# Side-chain replacements in a minibinder against a MarR family transcriptional regulator

The target is a MarR family transcriptional regulator, or possibly one domain of it.

Target sequence: MKELEDLTIIEKEVLLVFCDANNFSLSSHIPLEAVKRRLRDLSPKLVKKAINLLLTNGFIMKHPTRHRITYQLTKKGLHSGNQIKLGISNL

Starting binder sequence: SFKEEVKEVGKELAKVKNPEEREKVVEKIVEIFMKYTKSEKVKEEFKKHAKRVVKERGERYLKGGEKIKGDRILRSAKLKFRELLKKQ

A model of the two together, with the target as the first chain:
């Protein structure tokens, strides 16, 4: 199980986009397209790989609804996102 | 100050319309960040990252709409720079 320190730069970037899209909230859940829309500068393959890694390692989780699968932050994901954001803000 | 320079270059990056403008702004980002370290190793590795970002992501920025915030490139730069500083 990877921790924040084990994430690549791309994986950290994707996690931060998840955090932004969910307004750094644990109760928000969004369709994947809302995240992908913010990541058009990266290849779709890299984005898909990073999202799967974040799912597998417990930074984000699926949230099924009546009509579609949405995605939300876990506590691990939110905490990690806050730590990344604080780290680059201190530059 | 460094924070002010980074903020201003982020605004420039958001206005980029073509690959030539993007490359010039990325060179400014490198110049700003290189003032923040004395390590030649960090400088070299950061330049490699900045060139890769311009090459790999520059065309996709144009295709995905230039209005996706330039702060994505700047965030990538900050993450890489911080990672390099930690490895010292």
């Amino acid at each position: 199980m990877k921790e924040l320190e084990d994430l690549t730069i791309i994986e950290k970037e994707v996690l931060l986009v998840f955090c932004d899209a969910n307004n750094f909230s644990l109760s928000s859940h969004i369709p994947l397209e809302a995240v992908k829309r913010r990541l058009r500068d990266l290849s779709p393959k890299l984005v898909k790989k990073a999202i799967n890694l974040l799912l597998t390692n417990g930074f984000i989780m699926k949230h099924p609804t009546r009509h579609r699968i949405t995605y939300q932050l876990t506590k691990k994901g939110l905490h990690s996102g806050n730590q990344i954001k604080l780290g680059i803000s201190n530059l | 100050s460094f924070k002010e320079e980074v903020k201003e270059v982020g605004k420039e990056l958001a206005k980029v319309k073509n690959p030539e403008e993007r490359e010039k702004v990325v060179e400014k980002i490198v110049e700003i960040f290189m003032k923040y370290t004395k390590s030649e190793k960090v400088k070299e590795e950061f330049k490699k990252h900045a060139k890769r970002v311009v090459k790999e992501r520059g065309e996709r920025y144009l295709k995905g709409g230039e209005k996706i915030k330039g702060d994505r490139i700047l965030r990538s730069a900050k993450l890489k720079f911080r990672e390099l500083l930690k490895k010292q």

All structures and binding effects described here are computed predictions, not laboratory measurements.

## Y61F/E66L/R75L

The binder mutant Y61F/E66L/R75L is predicted to be advantageous over the starting design. In helix 4, R75 lies against target L16 and forms a salt bridge with target D20. Leucine gives up that bridge but rests on both E13 and L16. In the binder's loop, L66 reaches target R40, whereas glutamate has no steady partner. F61, in helix 3, keeps tyrosine's contact with target D41, and binder F81 now meets target L91.

Added nonpolar contact may outweigh the lost bridge, although no replacement can be credited alone. All three carry forward into the running best.

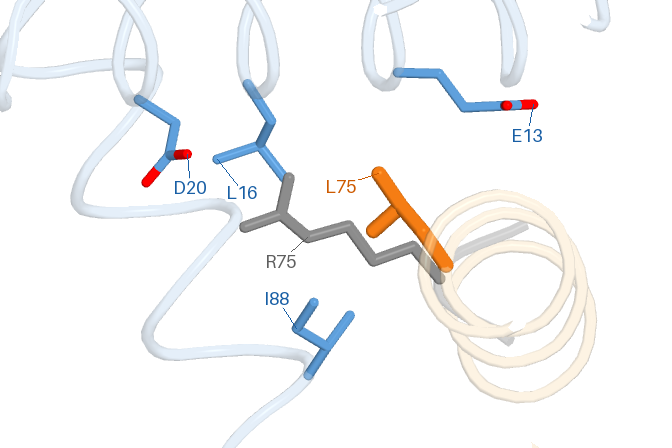
R75L is shown with the old side chain gray, the new one orange, and target E13, L16, D20 and I88 blue. Here and below, any dashes link polar atoms that lie close in one sampled model; the text follows the consensus of the predictions, so the two can differ.

## F2I/R72Y/L75F/K80Y

Against the running best, F2I/R72Y/L75F/K80Y is predicted to be severely damaging. Binder R72, in helix 4, bridges target E13 and D41, while F2, L75 and K80 touch target L91, L16 and I9, respectively. The mutant cannot be placed reliably, so its contacts are unknown. Losing a positive charge between two acids is a plausible cause.

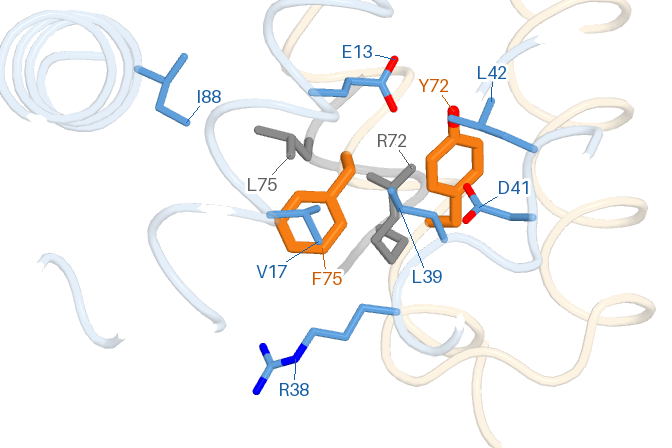
R72Y/L75F is overlaid on the earlier pose, near target E13, V17, D41 and I88.

## V53D/F61Y/R82K/E83D

V53D/F61Y/R82K/E83D is predicted to do considerable damage. K82 preserves arginine's hydrogen bond to the backbone of target G87, but Y61 loses target D41, and the shorter D83 loses a glancing contact with target I9. Binder S76 also stops hydrogen bonding to target E13. Position 53 has no steady target contact either way, so aspartate there might instead unsettle helix 3.

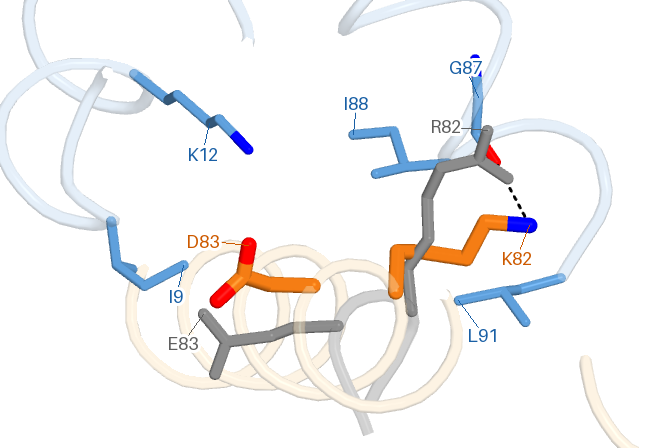
R82K/E83D appears with target I9, K12, G87, I88 and L91.

## R60E/L75G/K80H

The prediction for R60E/L75G/K80H is strongly damaging, and no dependable pose emerges. In the running best, R60 of helix 3 lies along target D41, L42 and S43, so glutamate would put negative charge beside an acid. Glycine removes the side chain covering target E13 and L16 and may loosen helix 4, while histidine alters a contact with target I9.

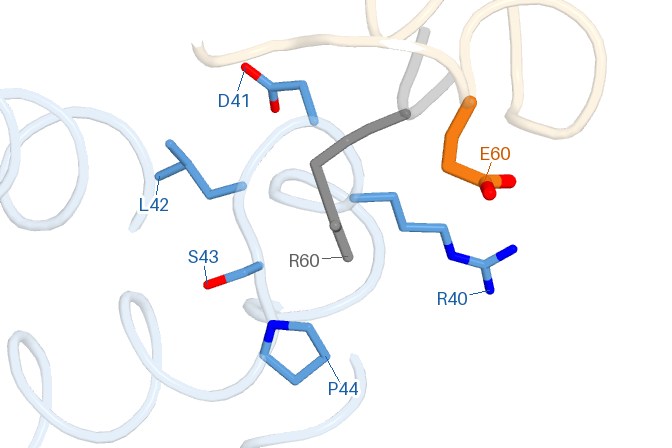
R60E is superimposed on the earlier pose beside target D41, L42 and S43.

## F61Y/G70D/K78L/K80M

Combining F61Y/G70D/K78L/K80M is predicted to be highly damaging. L78 still meets target I88 and L91, M80 still meets target I9, and position 70 remains without a partner. However, Y61 loses target D41, and binder R82 trades its hydrogen bond to target G87 for a position near the like-charged target K12. These neighboring losses may matter more than the preserved nonpolar contacts.

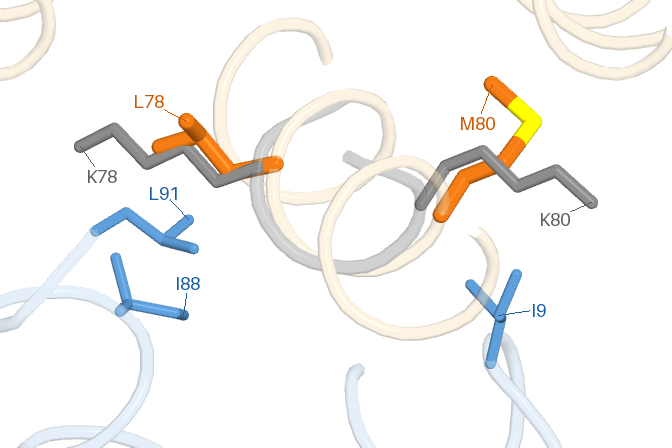
K78L/K80M is drawn with target I9, I88 and L91.

## M34S/V54L/D71E/S76A

Substantial damage is predicted for M34S/V54L/D71E/S76A. Of these binder positions, only 76 steadily contacts the target: serine hydrogen bonds to E13, which alanine merely grazes. The missing hydroxyl is a reasonable suspect, but the other replacements, spread over helices 2, 3 and 4, could also disturb the binder's fold.

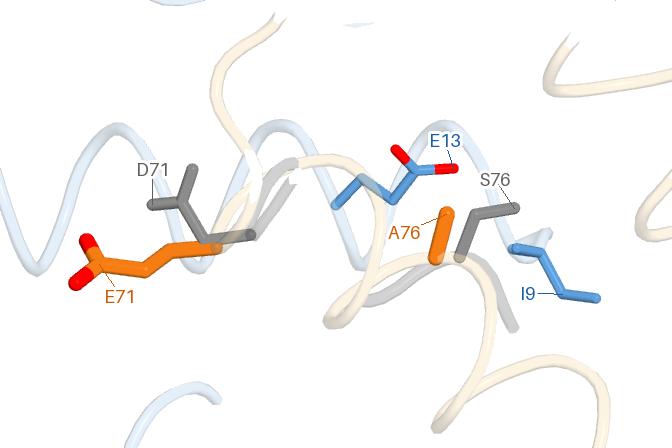
S76A/D71E is shown alongside target I9 and E13.

## F2I/K47S/F61L/R82Y

F2I/K47S/F61L/R82Y is predicted to be advantageous. In helix 4, Y82 gives up arginine's backbone hydrogen bond but lies against target I88 as well as G87. L61 adds target R40 to the existing D41 contact. I2 keeps target L91, and position 47 stays off the interface. In helix 1, binder K3 gains a hydrogen bond to the backbone of target S89 and a contact with L91.

An aromatic ring plausibly suits the nonpolar surface at target G87 and I88, though its contribution is not isolated. All four replacements join the running best.

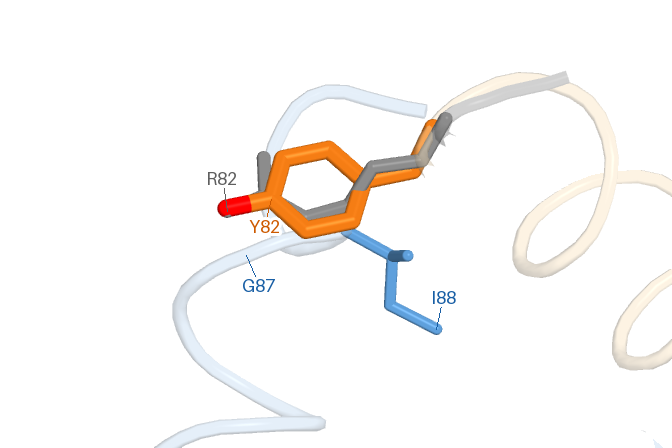
R82Y appears beside target G87 and I88.

## H49S/R72L/Y82E/E83F

Relative to the new running best, H49S/R72L/Y82E/E83F is predicted to be very damaging, and its placement is uncertain. Leucine cannot reproduce the salt bridges from R72 to target E13 and D41, and E82 would bring a charge to nonpolar target I88. Either could contribute, as could the changes at binder 49 and 83, both near target I9.

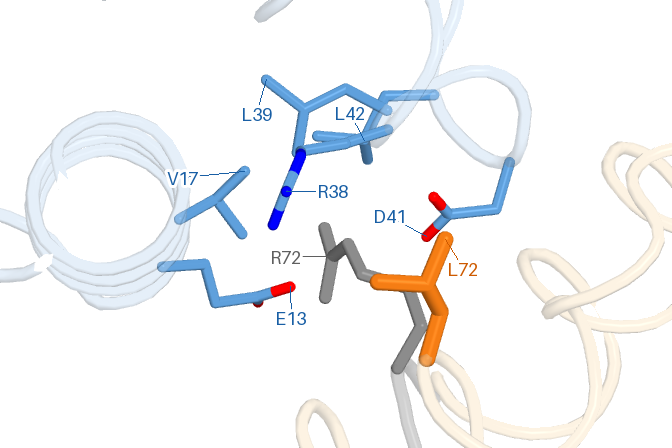
R72L is laid onto the earlier pose among target E13, L39 and D41.

## R57L/R60Y/K80E/E83R

R57L/R60Y/K80E/E83R has a strongly damaging predicted effect. Binder R57, in helix 3, pairs with target E13 and D41, and R60 also borders D41. Removing both positive charges probably leaves this acidic patch poorly matched. The mutant also swaps two charges beside target I9, but without a trustworthy pose that effect cannot be traced.

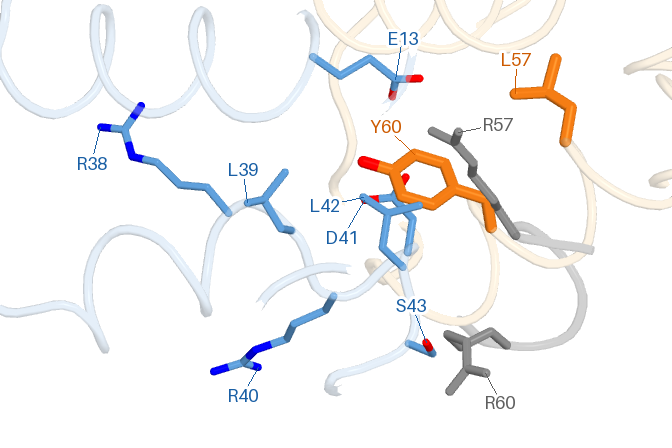
R60Y/R57L is overlaid on the earlier pose with target E13, D41, L42 and S43.

## R60K/R72Q/K78E/K80Y

The mutant R60K/R72Q/K78E/K80Y is predicted to be severely damaging and has no reliable bound arrangement. Lysine conserves the charge at 60, but neutral Q72 cannot form salt bridges with target E13 and D41, suggesting that polarity alone may be insufficient. K78E also replaces a lysine that touches target I88 and hydrogen bonds to the backbone of L91.

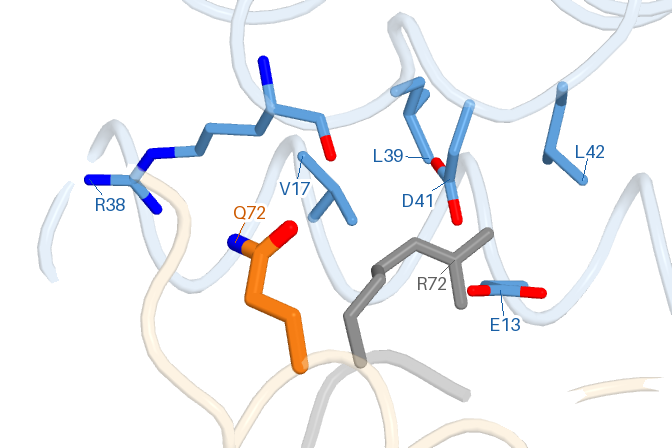
R72Q is drawn with target E13, V17, L39 and D41.

## K3P/R60S/L61A/L79M

Heavy damage is predicted from K3P/R60S/L61A/L79M. In helix 4, M79 retains target I9, K12 and E13 while exchanging I88 for L16 and I84. The smaller S60 only brushes target D41, A61 loses its contacts, and P3 lacks lysine's hydrogen bond to target S89. New contacts from binder K69 to target R38 and D41 apparently cannot compensate.

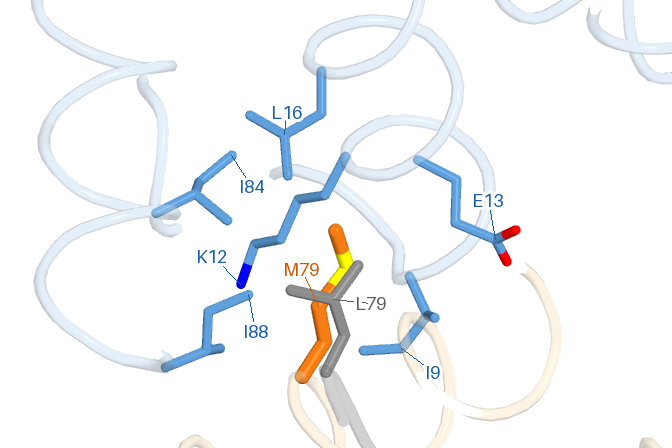
L79M is shown among target I9, K12, E13, L16, I84 and I88.

## K3E/E59K/L61F/K80Q

K3E/E59K/L61F/K80Q is expected to be highly damaging. E3 loses target S89 and L91, consistent with glutamate being unable to donate lysine's hydrogen bond. F61 loses target R40 and D41, although phenylalanine reaches D41 in an earlier design, so its fit seems to depend on context. Q80 only skims target I9, and position 59 remains off the interface.

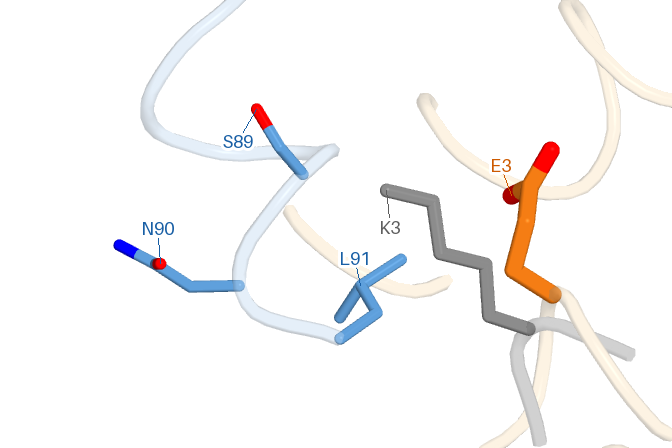
K3E appears with target S89, N90 and L91.

## K3L/S76G/L79F/F81W

For K3L/S76G/L79F/F81W, the predicted effect is very damaging, with the pose left unresolved. L3 and G76 remove the side chains that hydrogen bond to target S89 and E13. Meanwhile, F79 and W81 add bulk where the running best already meets target I9, I88 and L91. Lost polar contacts and crowding are both possible explanations.

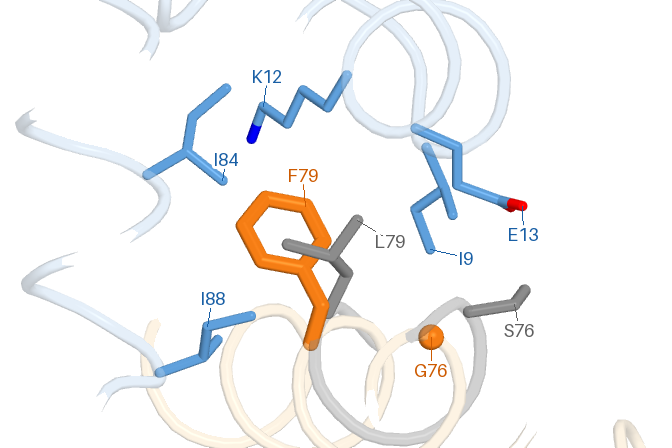
L79F/S76G is superimposed on the earlier pose near target I9, K12, E13 and I88.

## R57P/L61Q/L79G/E83G

R57P/L61Q/L79G/E83G is predicted to cause major damage and yields no convincing pose. Proline removes the salt bridges from position 57 to target E13 and D41 and may distort helix 3. The glycines strip helix 4 of side chains that cover target I9, while Q61 puts a polar group where leucine meets target R40 and D41.

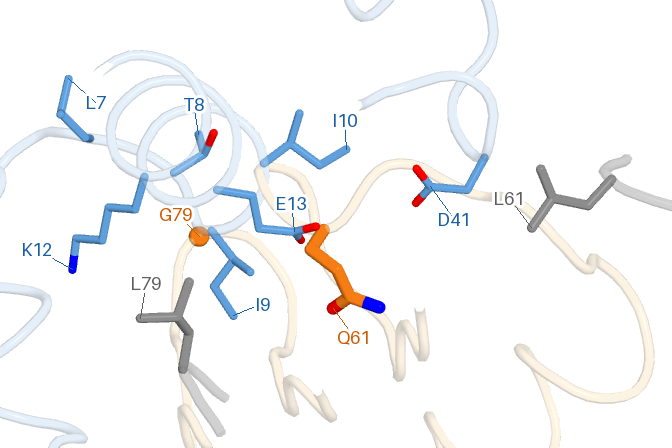
L79G/L61Q is laid onto the earlier pose beside target I9, K12, E13 and D41.

## R57M/R60Q/F81A/Y82I

R57M/R60Q/F81A/Y82I is predicted to be strongly damaging, and the binder shifts on the target. M57 has no steady partner, and Q60 leaves the target's D41 loop to graze I9 and I10. A81 and I82 keep their positions' contacts, but binder I2 and K3 lose theirs. The two arginines may therefore help set the binder's orientation.

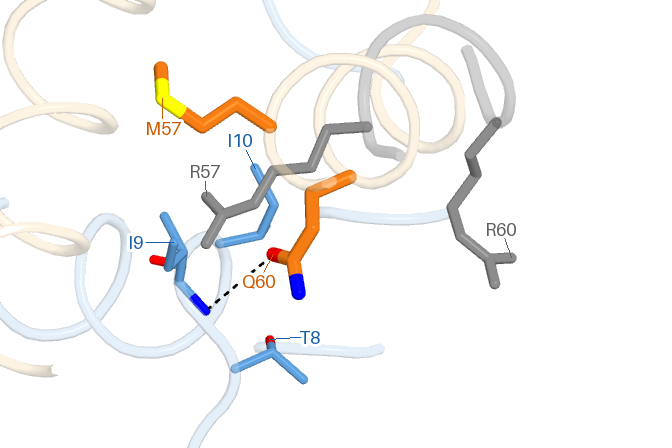
R60Q/R57M is shown with the old binder laid onto the new pose, near target T8, I9 and I10.

## R60F/L61H/L79F

Predictions rate R60F/L61H/L79F as severely damaging. F79 keeps all of leucine's partners and adds target I84, so a ring can be accommodated here. In contrast, F60 and H61 both lose the target loop spanning R40 to S43, and binder K78 loses its hydrogen bond to target L91. Release of the loop seems the likelier cause.

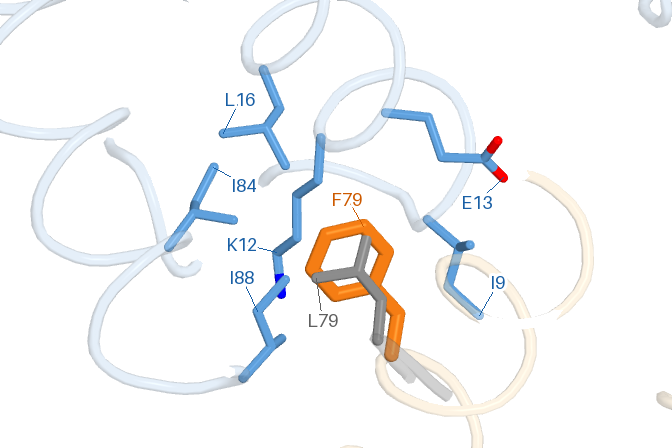
L79F is drawn among target I9, K12, E13, I84 and I88.

## R57K/L61N/L75M/S76E

A large damaging effect is predicted for R57K/L61N/L75M/S76E. K57 bridges only target D41, whereas arginine's broader charged group also reaches E13. E76 has a backbone hydrogen bond with target E13 but brings like charges together. N61 loses target R40 and D41, while M75 adds target V17. Poorer charge matching around E13 probably outweighs that gain.

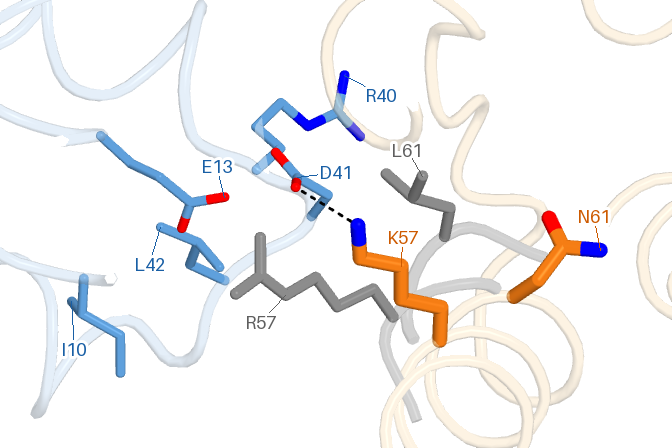
R57K/L61N appears with target E13, R40, D41 and L42.

## K3H/S76I/Y82N

K3H/S76I/Y82N is predicted to be highly damaging. H3 exchanges lysine's contacts for a backbone-to-backbone hydrogen bond with target L91. I76 touches target E13 without serine's hydrogen bond, and N82 makes only faint contact where tyrosine covers target G87 and I88. Binder R72 also loses packing, suggesting a looser fit along helix 4.

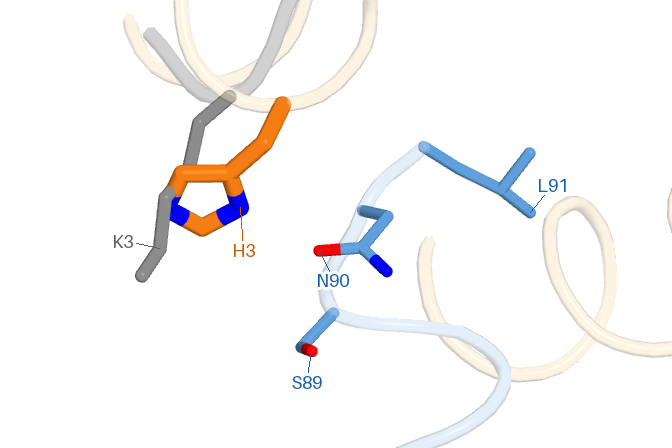
K3H is shown beside target S89, N90 and L91.

## K3M/R57N/L75F

With K3M/R57N/L75F, the prediction is very damaging and no pose is dependable. The short, neutral N57 cannot form salt bridges with target E13 and D41, and M3 cannot donate lysine's hydrogen bond to target S89. Whether F75 fits against target E13 and L16 remains unknown.

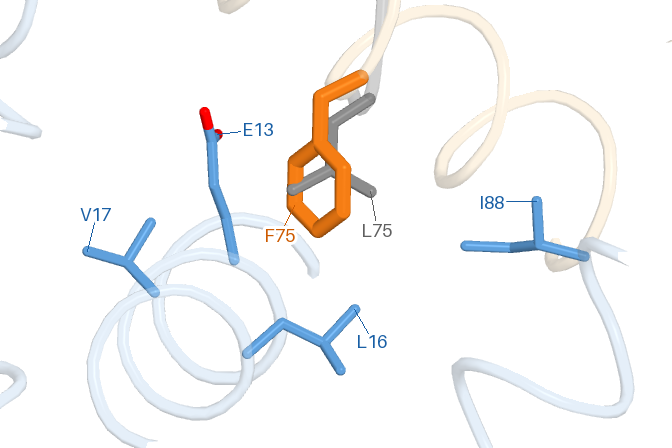
L75F is drawn with target E13, L16, V17 and I88.

## F2I/K47S/Y61L/E66L/R75L/R82Y in the complex

The overall best design accumulates F2I/K47S/Y61L/E66L/R75L/R82Y. Together these replacements are predicted to be strongly advantageous over the start, and the interface is modelled with confidence.

Final binder sequence: SIKEEVKEVGKELAKVKNPEEREKVVEKIVEIFMKYTKSEKVKEEFSKHAKRVVKERGERLLKGGLKIKGDRILLSAKLKFYELLKKQ

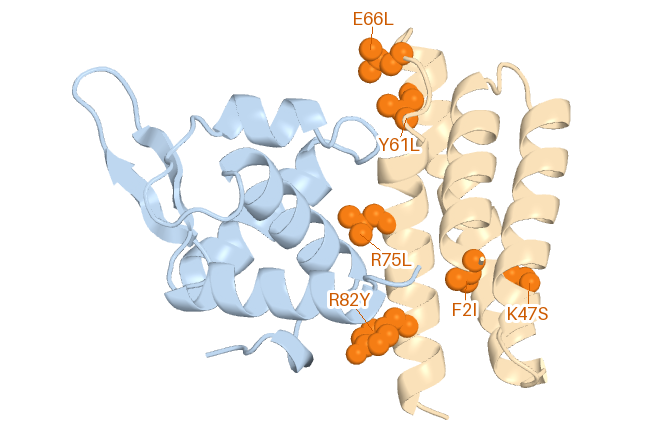
The whole complex shows the target in pale blue and the binder in pale orange, with side chains that differ from the start as orange spheres.

## What this target wants from a binder

The predictions favor arginines at binder 57 and 72, each bridging target E13 and D41, with a small hydrogen-bonding serine at 76. R60, L61 and L66 suit the target loop from R40 to S43. Around this charged center, they favor nonpolar contact: L75 against target L16, L79 between target I9 and I88, and Y82 over target G87 and I88. Binder I2 and F81 meet target L91, while lysines at 3 and 78 hydrogen bond to the nearby target backbone.

The predictions disfavor removing the arginines at 57, 60 or 72, placing acids beside target E13 or D41, losing the hydroxyl at 76, and introducing glycine or proline into the contacting helices. Because every mutant combines several replacements, these preferences are inferences from recurring patterns.